A phenylalanine on a loop, with methionines and a tryptophan for company, marks the site we are looking at on a TfoX N-terminal domain-containing protein from Myxococcia. Arginines and lysines border this greasy patch.

The target sequence: MERPSPETVAYYESALPDDPRSKPGQMFGHPCAYVNGNMFFGTFAQTVVARVGTERADELAAQDLRVFVPMSGRVWKEYVQVDRDEVPVERLRVLALEALEHTASLPPKAKKKAATKKAATKKAATKKAATKR

The starting binder, a nanobody: DVQLVESGGGLVQPGGSLRLSCAASGDLSGVLGMGWYRQAPGKQRELVATIFSNGSTDYADSVKGRFTISRDNAKNTVYLQMNSLRPEDTAVYYCNADFDPESDRENQYWGQGTLVTVSS

Backbone model:
């Protein structure tokens, strides 16, 4: 999976909401943003993805965006995928705000401590918060 | 839940080799991939290698040709074979697993880290 180009990262960053709930992160080296521990907006190769919810994602995909199918072929049904050369940054900003609001309404993910050094003898901190749906 | 336990770190001379292991336990349904990150003193944590659920792999440019990530599904274990080690490979190496963000699971799980020191 290729890394996002500087142009793709700039496109993504120009649309990040100026909102204190938005927290930066990464997923396999791809910049993304979280609200309450849930990813709402991010990069994937040379595209940008936004979590708008299943119904809204279907509506947008029926119009002019695409459902998001990552490398495994599984559809992430709440997400749409955006091509930089087809969607102007102004529209991406609106989409990012919509994604933030949708995703902020979801239940928060439980905090999991990353196992840190010094705890080499103790890594039991990984506990369920994540369960199968 | 999911737990990741790294092993195999140690002290090695430049040009040497080490094999790291990351044993995963718990329910791995929905896993997108597993990988290795490293953090050297005074630096940010950086992605080293990833093996995705479909078997494809990705590597940081700095380790291509020297490091190989592999997986044994029967043991739920991911390996990082590190050859031609250099002093700049000195770091704490962390195993990571990323999960489908639409699941109820945490987005990511991390191991405790294993120290690799490459020193003449």
């Amino acid at each position: 999976m290729e890394r996002p180009s500087p142009e793709t990262v700039a496109y993504y960053e120009s649309a990040l909401p100026d909102d204190p709930r938005s927290k930066p992160g990464q997923m396999f080296g791809h910049p993304c943003a979280y609200v309450n521990g849930n990813m709402f907006f991010g990069t994937f190769a040379q595209t940008v993805v936004a979590r708008v919810g299943t119904e809204r994602a279907d509506e947008l995909a029926a119009q002019d965006l695409r459902v998001f199918v990552p490398m495994s072929g599984r559809v992430w049904k709440e997400y749409v995928q955006v091509d930089r050369d087809e969607v102007p940054v102004e529209r991406l900003r609106v989409l990012a705000l919509e994604a933030l609001e949708h995703t902020a309404s979801l239940p928060p993910k439980a905090k999991k401590k990353a196992a840190t050094k010094k705890a080499a003898t103790k890594k039991a901190a990984t506990k369920k918060a994540a369960t199968k749906r | 839940d999911v737990q990741l336990v790294e092993s195999g770190g140690g002290l090695v001379q430049p040009g040497g080799s080490l094999r790291l292991s990351c044993a995963a336990s718990g329910d791995l349904s929905g896993v997108l991939g597993m990988g290795w990150y490293r953090q050297a003193p005074g630096k940010q944590r950086e992605l080293v290698a990833t093996i995705f659920s479909n078997g494809s792999t990705d590597y940081a440019d700095s380790v291509k040709g020297r490091f190989t990530i592999s997986r044994d599904n029967a043991k739920n274990t991911v390996y990082l074979q590190m050859n031609s080690l250099r002093p700049e490979d000195t770091a704490v190496y962390y195993c990571n697993a990323d999960f489908d963000p639409e699941s109820d699971r945490e987005n990511q799980y991390w191991g405790q880290g294993t120290l690799v020191t490459v020193s003449s």

Every structure here is computed, and every verdict on binding comes from assessing those models rather than from measurement. Residues are numbered sequentially along each chain, without an antibody numbering scheme.

That phenylalanine is target Phe28, and the nanobody initially surrounds it with Leu32, Leu47, Thr50, Phe52 and Asp98. Of the three binding loops, CDR3 ranges widest, reaching target Trp76, Tyr79 and Lys109. A script picks the mutations and applies them to the best design so far, which we call the template.

Design 1 changes Asp27 to Lys in CDR1 and Asn107 to Leu in CDR3, and predicted affinity falls. Asp27 has no regular partner, but Asn107 rests against target Tyr34 and hydrogen bonds to the backbone of target Gly37. Leucine's side chain cannot make that bond, a possible reason why the variant has no reliable placement.

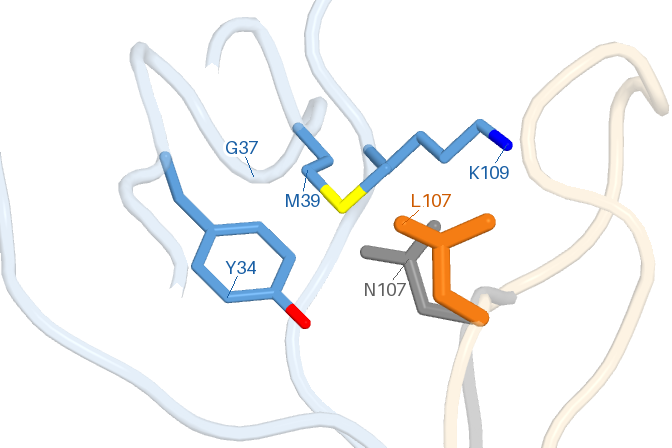
Asn107 to Leu, with the old side chain gray, the new one orange, and target Tyr34, Gly37, Met39 and Lys109 blue. Dashes in these pictures mark polar contacts in a single prediction; the description keeps to bonds found in a majority of the models.

Design 2 makes four CDR3 mutations: Asn96 to Asp, Asp100 to Asn, Glu106 to Asp and Tyr109 to Pro. The predicted effect is negative. Of the original residues, only Glu106 has a substantial contact, with target Lys112. The new pose is uncertain, so the contacts explain little, though proline might distort the base of the loop.

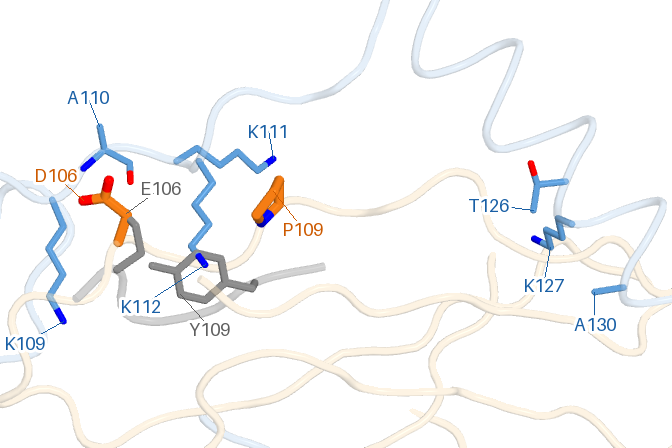
Glu106 to Asp and Tyr109 to Pro, near target Lys109 through Lys112.

Design 3 takes Phe52 to Asp and Tyr59 to Leu, both in CDR2, and the modelled interface improves. Phe52 lies against target Met1, Phe28 and Met71, whereas the smaller aspartate keeps only Phe28. The nanobody shifts, and its Asn54 loses a bond to the backbone of target Met71. In exchange, target Arg3 gains a hydrogen bond from the Leu59 backbone and a salt bridge from framework Asp61, although binder Lys64 brings a like charge close. Better engagement of this arginine may drive the gain. Both mutations enter the template.

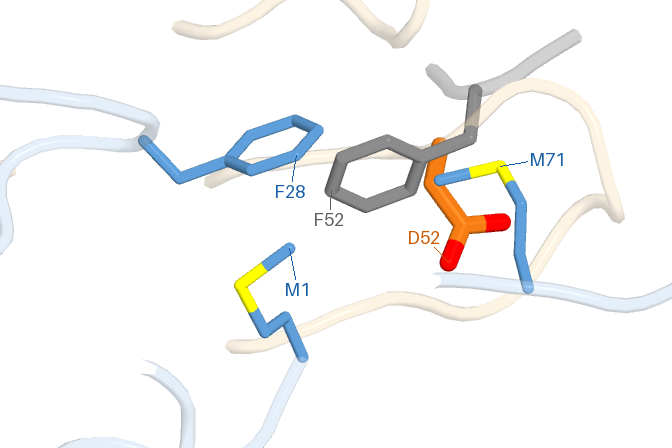
Phe52 to Asp beside target Met1, Phe28 and Met71.

Design 4 pairs Asp58 to Pro in CDR2 with Glu102 to Ala in CDR3. Predicted affinity falls sharply. Asp58 forms a salt bridge with target Arg3, while Glu102 lies along target Trp76, Glu78 and Tyr79 and bonds to the backbone of Lys77 and Glu78. Neither replacement can supply those polar interactions, and no dependable pose emerges.

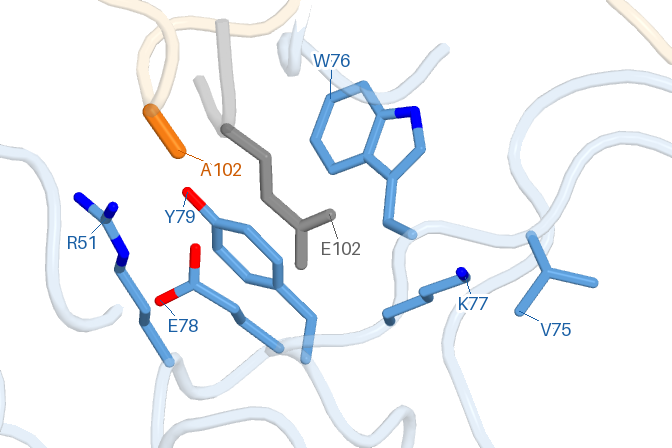
Glu102 to Ala, with target Arg51 and Val75 through Tyr79.

With Gly33 to Phe in CDR1 and Asp52 to Met in CDR2, design 5 is predicted to be very harmful. Gly33 grazes target Phe28, and Asp52 sits against it. Larger side chains may crowd that ring despite their compatible chemistry, but the model is too uncertain to show it.

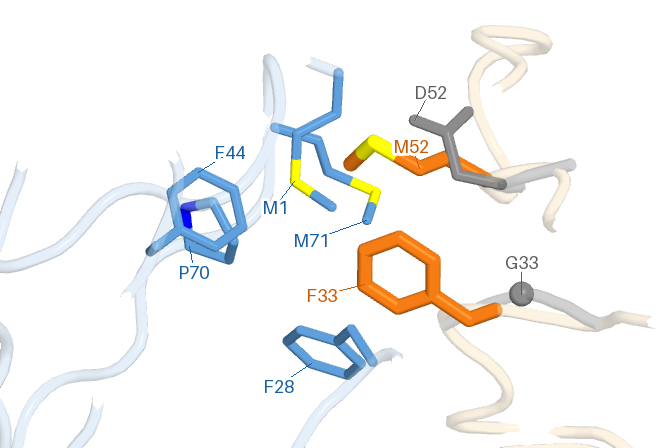
Asp52 to Met and Gly33 to Phe around target Met1, Phe28 and Met71.

Design 6 changes Gly33 to Gln and Glu102 to Pro, and the modelled interface deteriorates badly. Glutamine adds bulk beside target Phe28. Proline constrains CDR3 and removes the carboxylate suited to the backbone of target Lys77 and Glu78. Either could explain why the nanobody no longer docks convincingly.

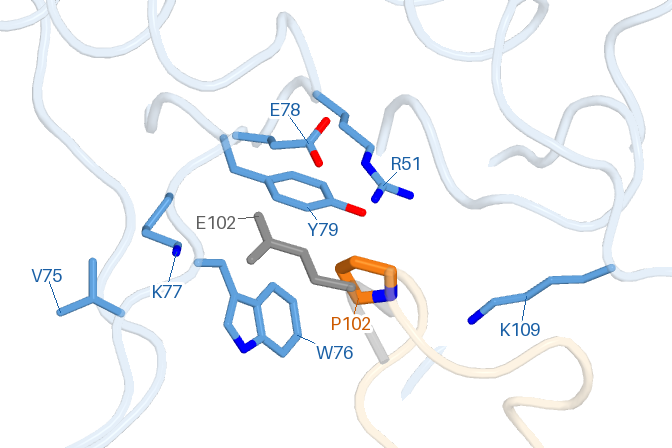
Glu102 to Pro, overlaid on the earlier pose, near target Trp76 through Tyr79.

In design 7, Asp52 to Tyr comes with Glu106 to Gln, and predicted affinity decreases. Tyrosine reaches target Met1 and Met71 as well as Phe28, and Gln106 trades a glancing contact with target Lys113 for packing against Ala110. However, the pose moves, breaking the salt bridge from binder Asp61 to target Arg3 and the bond from binder Asn107 to target Gly37. The extra packing apparently does not cover those losses.

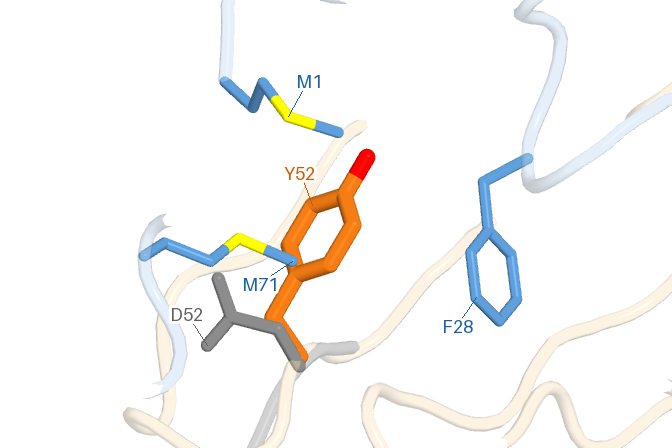
Asp52 to Tyr, with the old binder overlaid on the new pose, beside target Met1, Phe28 and Met71.

Design 8 brings Asp98 to Tyr and Asp100 to Gly into CDR3, with a strongly negative predicted effect. Asp98 touches target Phe28 and bonds to its backbone, while Asp100 both contacts and hydrogen bonds to target Trp76. The variant cannot be placed with confidence. Tyrosine may be too large here, and glycine leaves no side chain to meet the tryptophan.

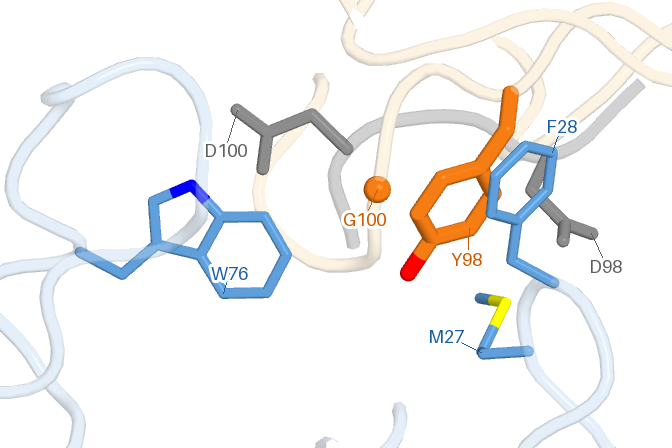
Asp98 to Tyr and Asp100 to Gly, with target Met27, Phe28 and Trp76.

Design 9 combines Ser53 to Arg in CDR2 with Ser103 to Ala in CDR3. Predicted affinity decreases steeply, and the pose becomes unreliable. Ser53 brushes target Met71 and Arg74, so an arginine there could meet crowding and repulsion. Ser103 bonds to target Lys109 through its backbone, which alanine could in principle still do.

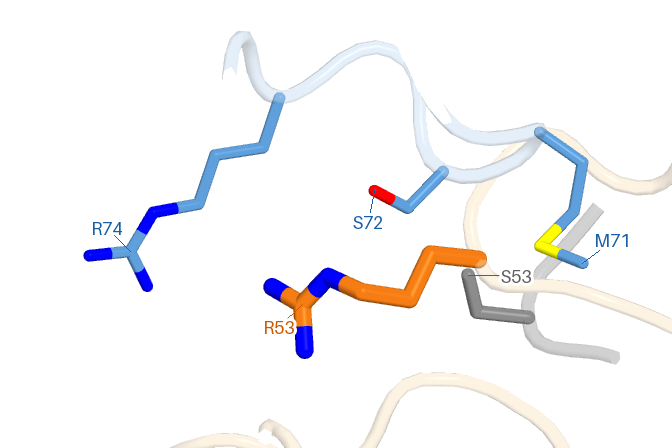
Ser53 to Arg near target Met71, Ser72 and Arg74.

Design 10 changes Asn54 to Asp in CDR2 and Asp98 to Glu in CDR3, and predicted affinity rises. Where Asn54 only skims the surface, Asp54 hydrogen bonds to the backbone of target Ser72. Glu98 preserves the packing and backbone bond at target Phe28 and, being one carbon longer, also reaches Met27, as binder Pro101 now does. Either mutation could be responsible, and both carry forward.

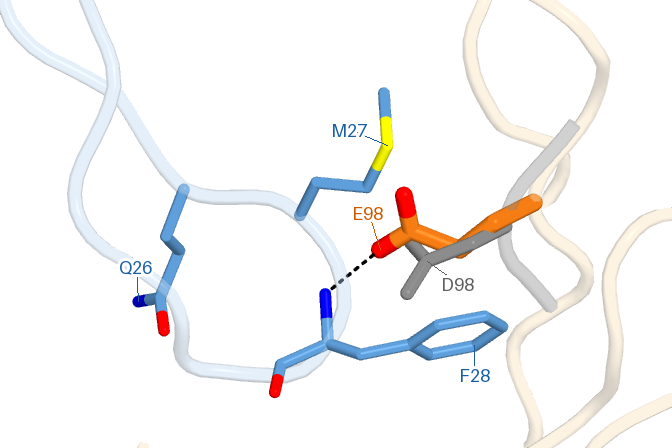
Asp98 to Glu alongside target Gln26, Met27 and Phe28.

Ser53 to Gly and, in CDR3, Arg105 to Leu make up design 11, which is predicted to be harmful. Position 53 loses a faint contact with target Arg74, and Leu105 retains the backbone hydrogen bond to target Lys109. Such small differences do not explain the result.

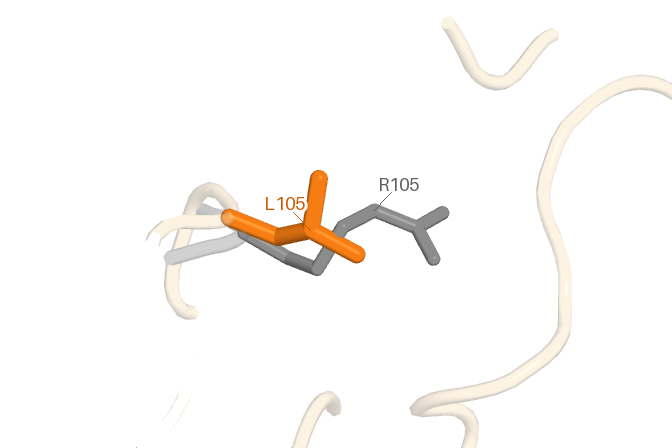
Arg105 to Leu, with no target residue close enough to draw.

Design 12 takes Phe99 to Leu and Glu106 to Pro, both in CDR3, and the predicted effect is positive. Neither new residue holds a steady contact, and the old glutamate only grazes target Ala110 and Lys111. Elsewhere, framework Tyr37 gains a hydrogen bond to the backbone of target Gly29, so the benefit may come indirectly through loop shape. This becomes the template.

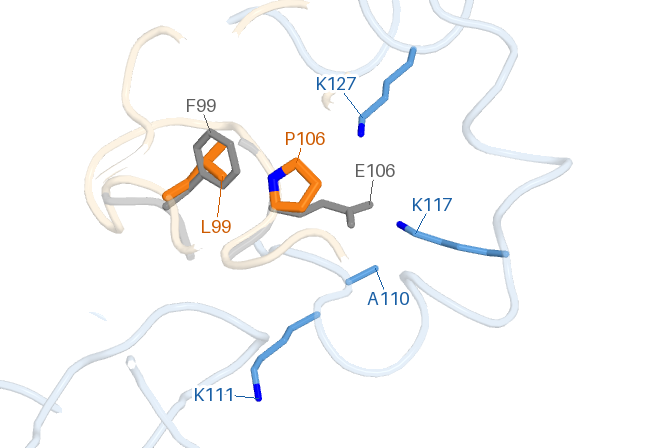
Glu106 to Pro and Phe99 to Leu, with target Ala110, Lys111, Lys117 and Lys127.

Design 13 introduces Val31 to Tyr in CDR1 and Pro101 to Val in CDR3. The modelled interface deteriorates severely, leaving no trustworthy pose. The Val31 backbone bonds to target Arg74. Pro101 nestles against target Trp76 and Tyr79 while its backbone bonds to Arg51 and Lys109. Valine is also hydrophobic, but it lacks the ring that may hold this arrangement in place.

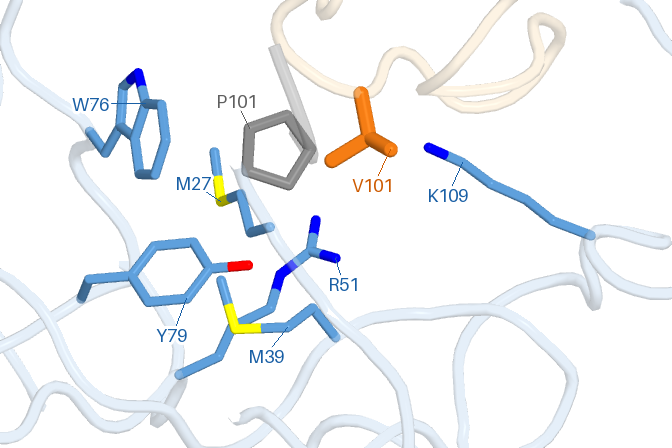
Pro101 to Val, overlaid on the earlier pose, among target Arg51, Trp76, Tyr79 and Lys109.

Design 14 changes Gly30 to Ser in CDR1, plus Ser53 to Gly, Ser56 to Gly and Leu59 to Tyr in CDR2. Predicted affinity increases. In a shifted pose, Gly56 turns a passing contact with target Met1 into a hydrogen bond between backbones. Binder Asp52 also bonds to the Met1 backbone, and binder Asp54 adds packing on target Met71 and a bond to the Ser72 side chain. Tyr59 keeps the backbone bond to target Arg3, while positions 30 and 53 give up light contacts with target Arg74. The glycines may let CDR2 settle closer, although Gly53 also appears in the unsuccessful design 11. All four mutations join the template.

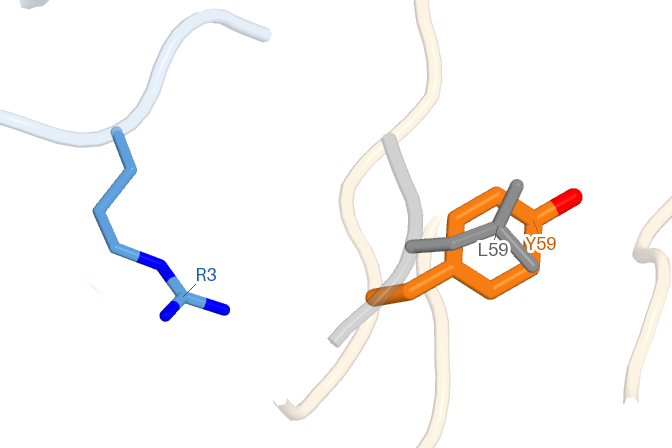
Leu59 to Tyr next to target Arg3.

In design 15, the mutations are Asp52 to Tyr and Pro106 to Glu, and predicted affinity falls a long way. Tyrosine lies against target Met1 and Phe28 but loses aspartate's bond to the Met1 backbone and its contact with Met71. Binder Asp54 also loses its Met71 packing and its bonds to target Ser72. Glu106 gains contact with target Ala110, seemingly little compensation for a disturbed CDR2.

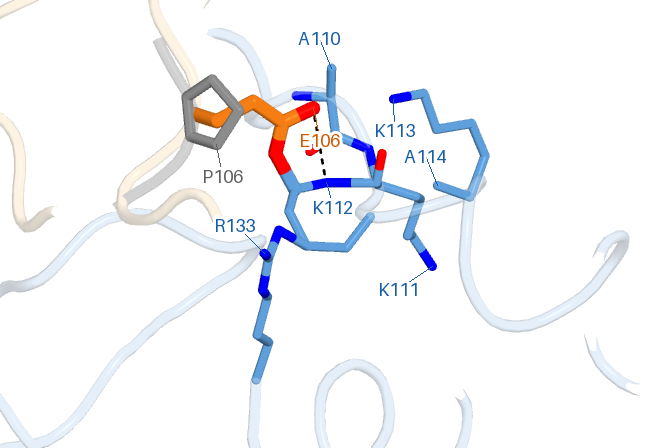
Pro106 to Glu near target Ala110 through Ala114.

Design 16 carries Gly56 to Tyr and Asp58 to Val, a pair predicted to be very harmful. The pose shifts, and Tyr56 leans on target Met1 without glycine's backbone bond. Val58 still touches target Arg3 but cannot reproduce the salt bridge or the hydrogen bond to target His30. Binder Asp54 also loses its bond to the side chain of target Ser72. Packing alone looks like a poor substitute along this polar edge.

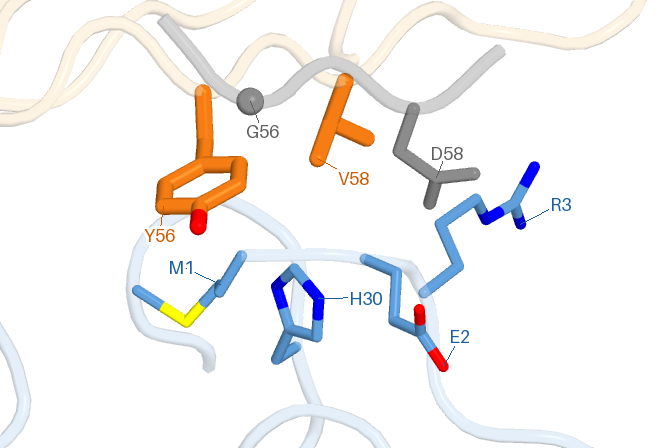
Asp58 to Val and Gly56 to Tyr, with target Met1, Glu2, Arg3 and His30.

Design 17 spans all three loops with Val31 to Ala, Thr57 to Leu, Tyr59 to Phe and Glu98 to Asp. The predicted effect is strongly negative. Positions 31 and 57 keep their contacts, but Phe59 loses the bond to target Arg3, and the shorter Asp98 no longer reaches target Met27. As the nanobody moves, its Leu32 slides from target Phe28 and Arg74 to Met27 and Pro70, and its Gly56 loses the bond to target Met1. The damage is probably shared.

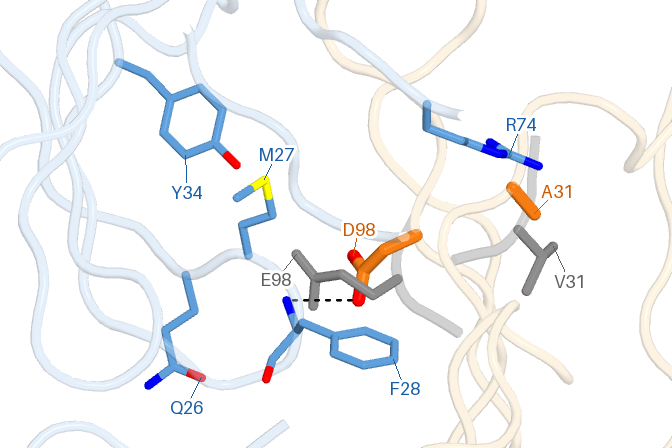
Glu98 to Asp and Val31 to Ala, with target Met27, Phe28 and Arg74.

Design 18 changes Ser103 to Asp and Pro106 to Asn, and predicted affinity decreases greatly. Asp103 keeps the backbone bond to target Lys109, and position 106 remains only lightly engaged, so the contacts offer no clear cause. Losing proline might loosen CDR3.

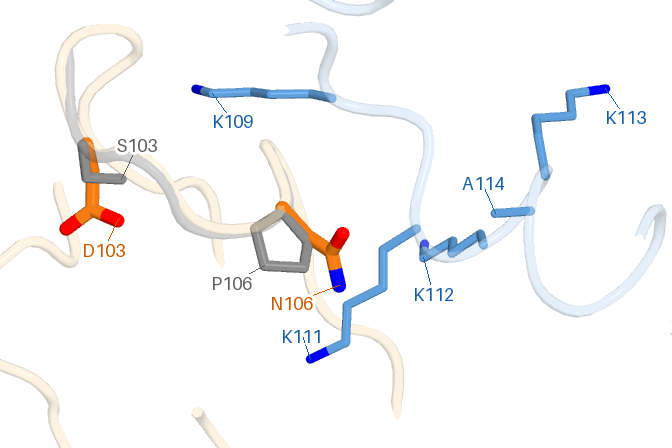
Pro106 to Asn and Ser103 to Asp near target Lys109 and Lys111 through Ala114.

The best overall is design 14, with a confidently modelled interface and predicted affinity far above the start. It carries Gly30 to Ser, Phe52 to Asp, Ser53 to Gly, Asn54 to Asp, Ser56 to Gly, Asp98 to Glu, Phe99 to Leu and Glu106 to Pro, with position 59 back at its original tyrosine.

Its sequence: DVQLVESGGGLVQPGGSLRLSCAASGDLSSVLGMGWYRQAPGKQRELVATIDGDGGTDYADSVKGRFTISRDNAKNTVYLQMNSLRPEDTAVYYCNAELDPESDRPNQYWGQGTLVTVSS

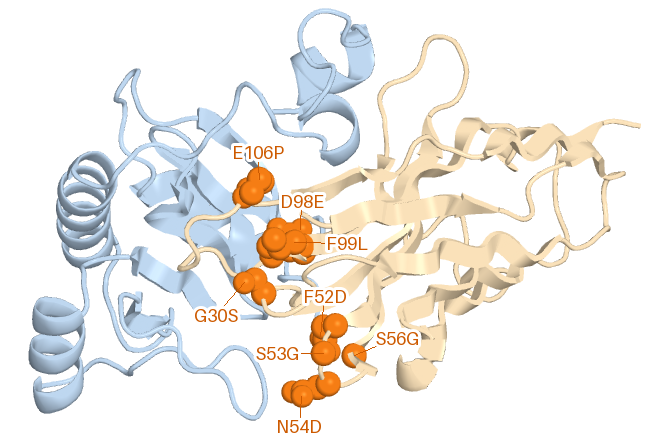
The whole final complex, with the target pale blue, the binder pale orange and the side chains that differ from the start as orange spheres.

What does this target want from a binder? Because the mutations always arrive in groups, preferences at single positions are inferences. Around target Phe28, the predictions favor moderate side chains: Leu32, Thr50, Asp52 and a Glu98 long enough to reach target Met27, with glycine left at 33. Against target Trp76 and Tyr79, they favor keeping the rigid Pro101 and a Glu102 that both packs and bonds to backbone.

Around the rim, they favor acids with specific partners: Asp58 and Asp61 for target Arg3, Asp100 for target Arg74, and Asp54 for target Ser72. Loop shape appears to matter too, with glycine at 56 and proline at 106. The predictions argue against adding bulk at 33, 52, 53, 56 or 98, removing the acids at 58, 100 or 102, and trading a well-placed hydrogen bond or salt bridge for more hydrophobic contact.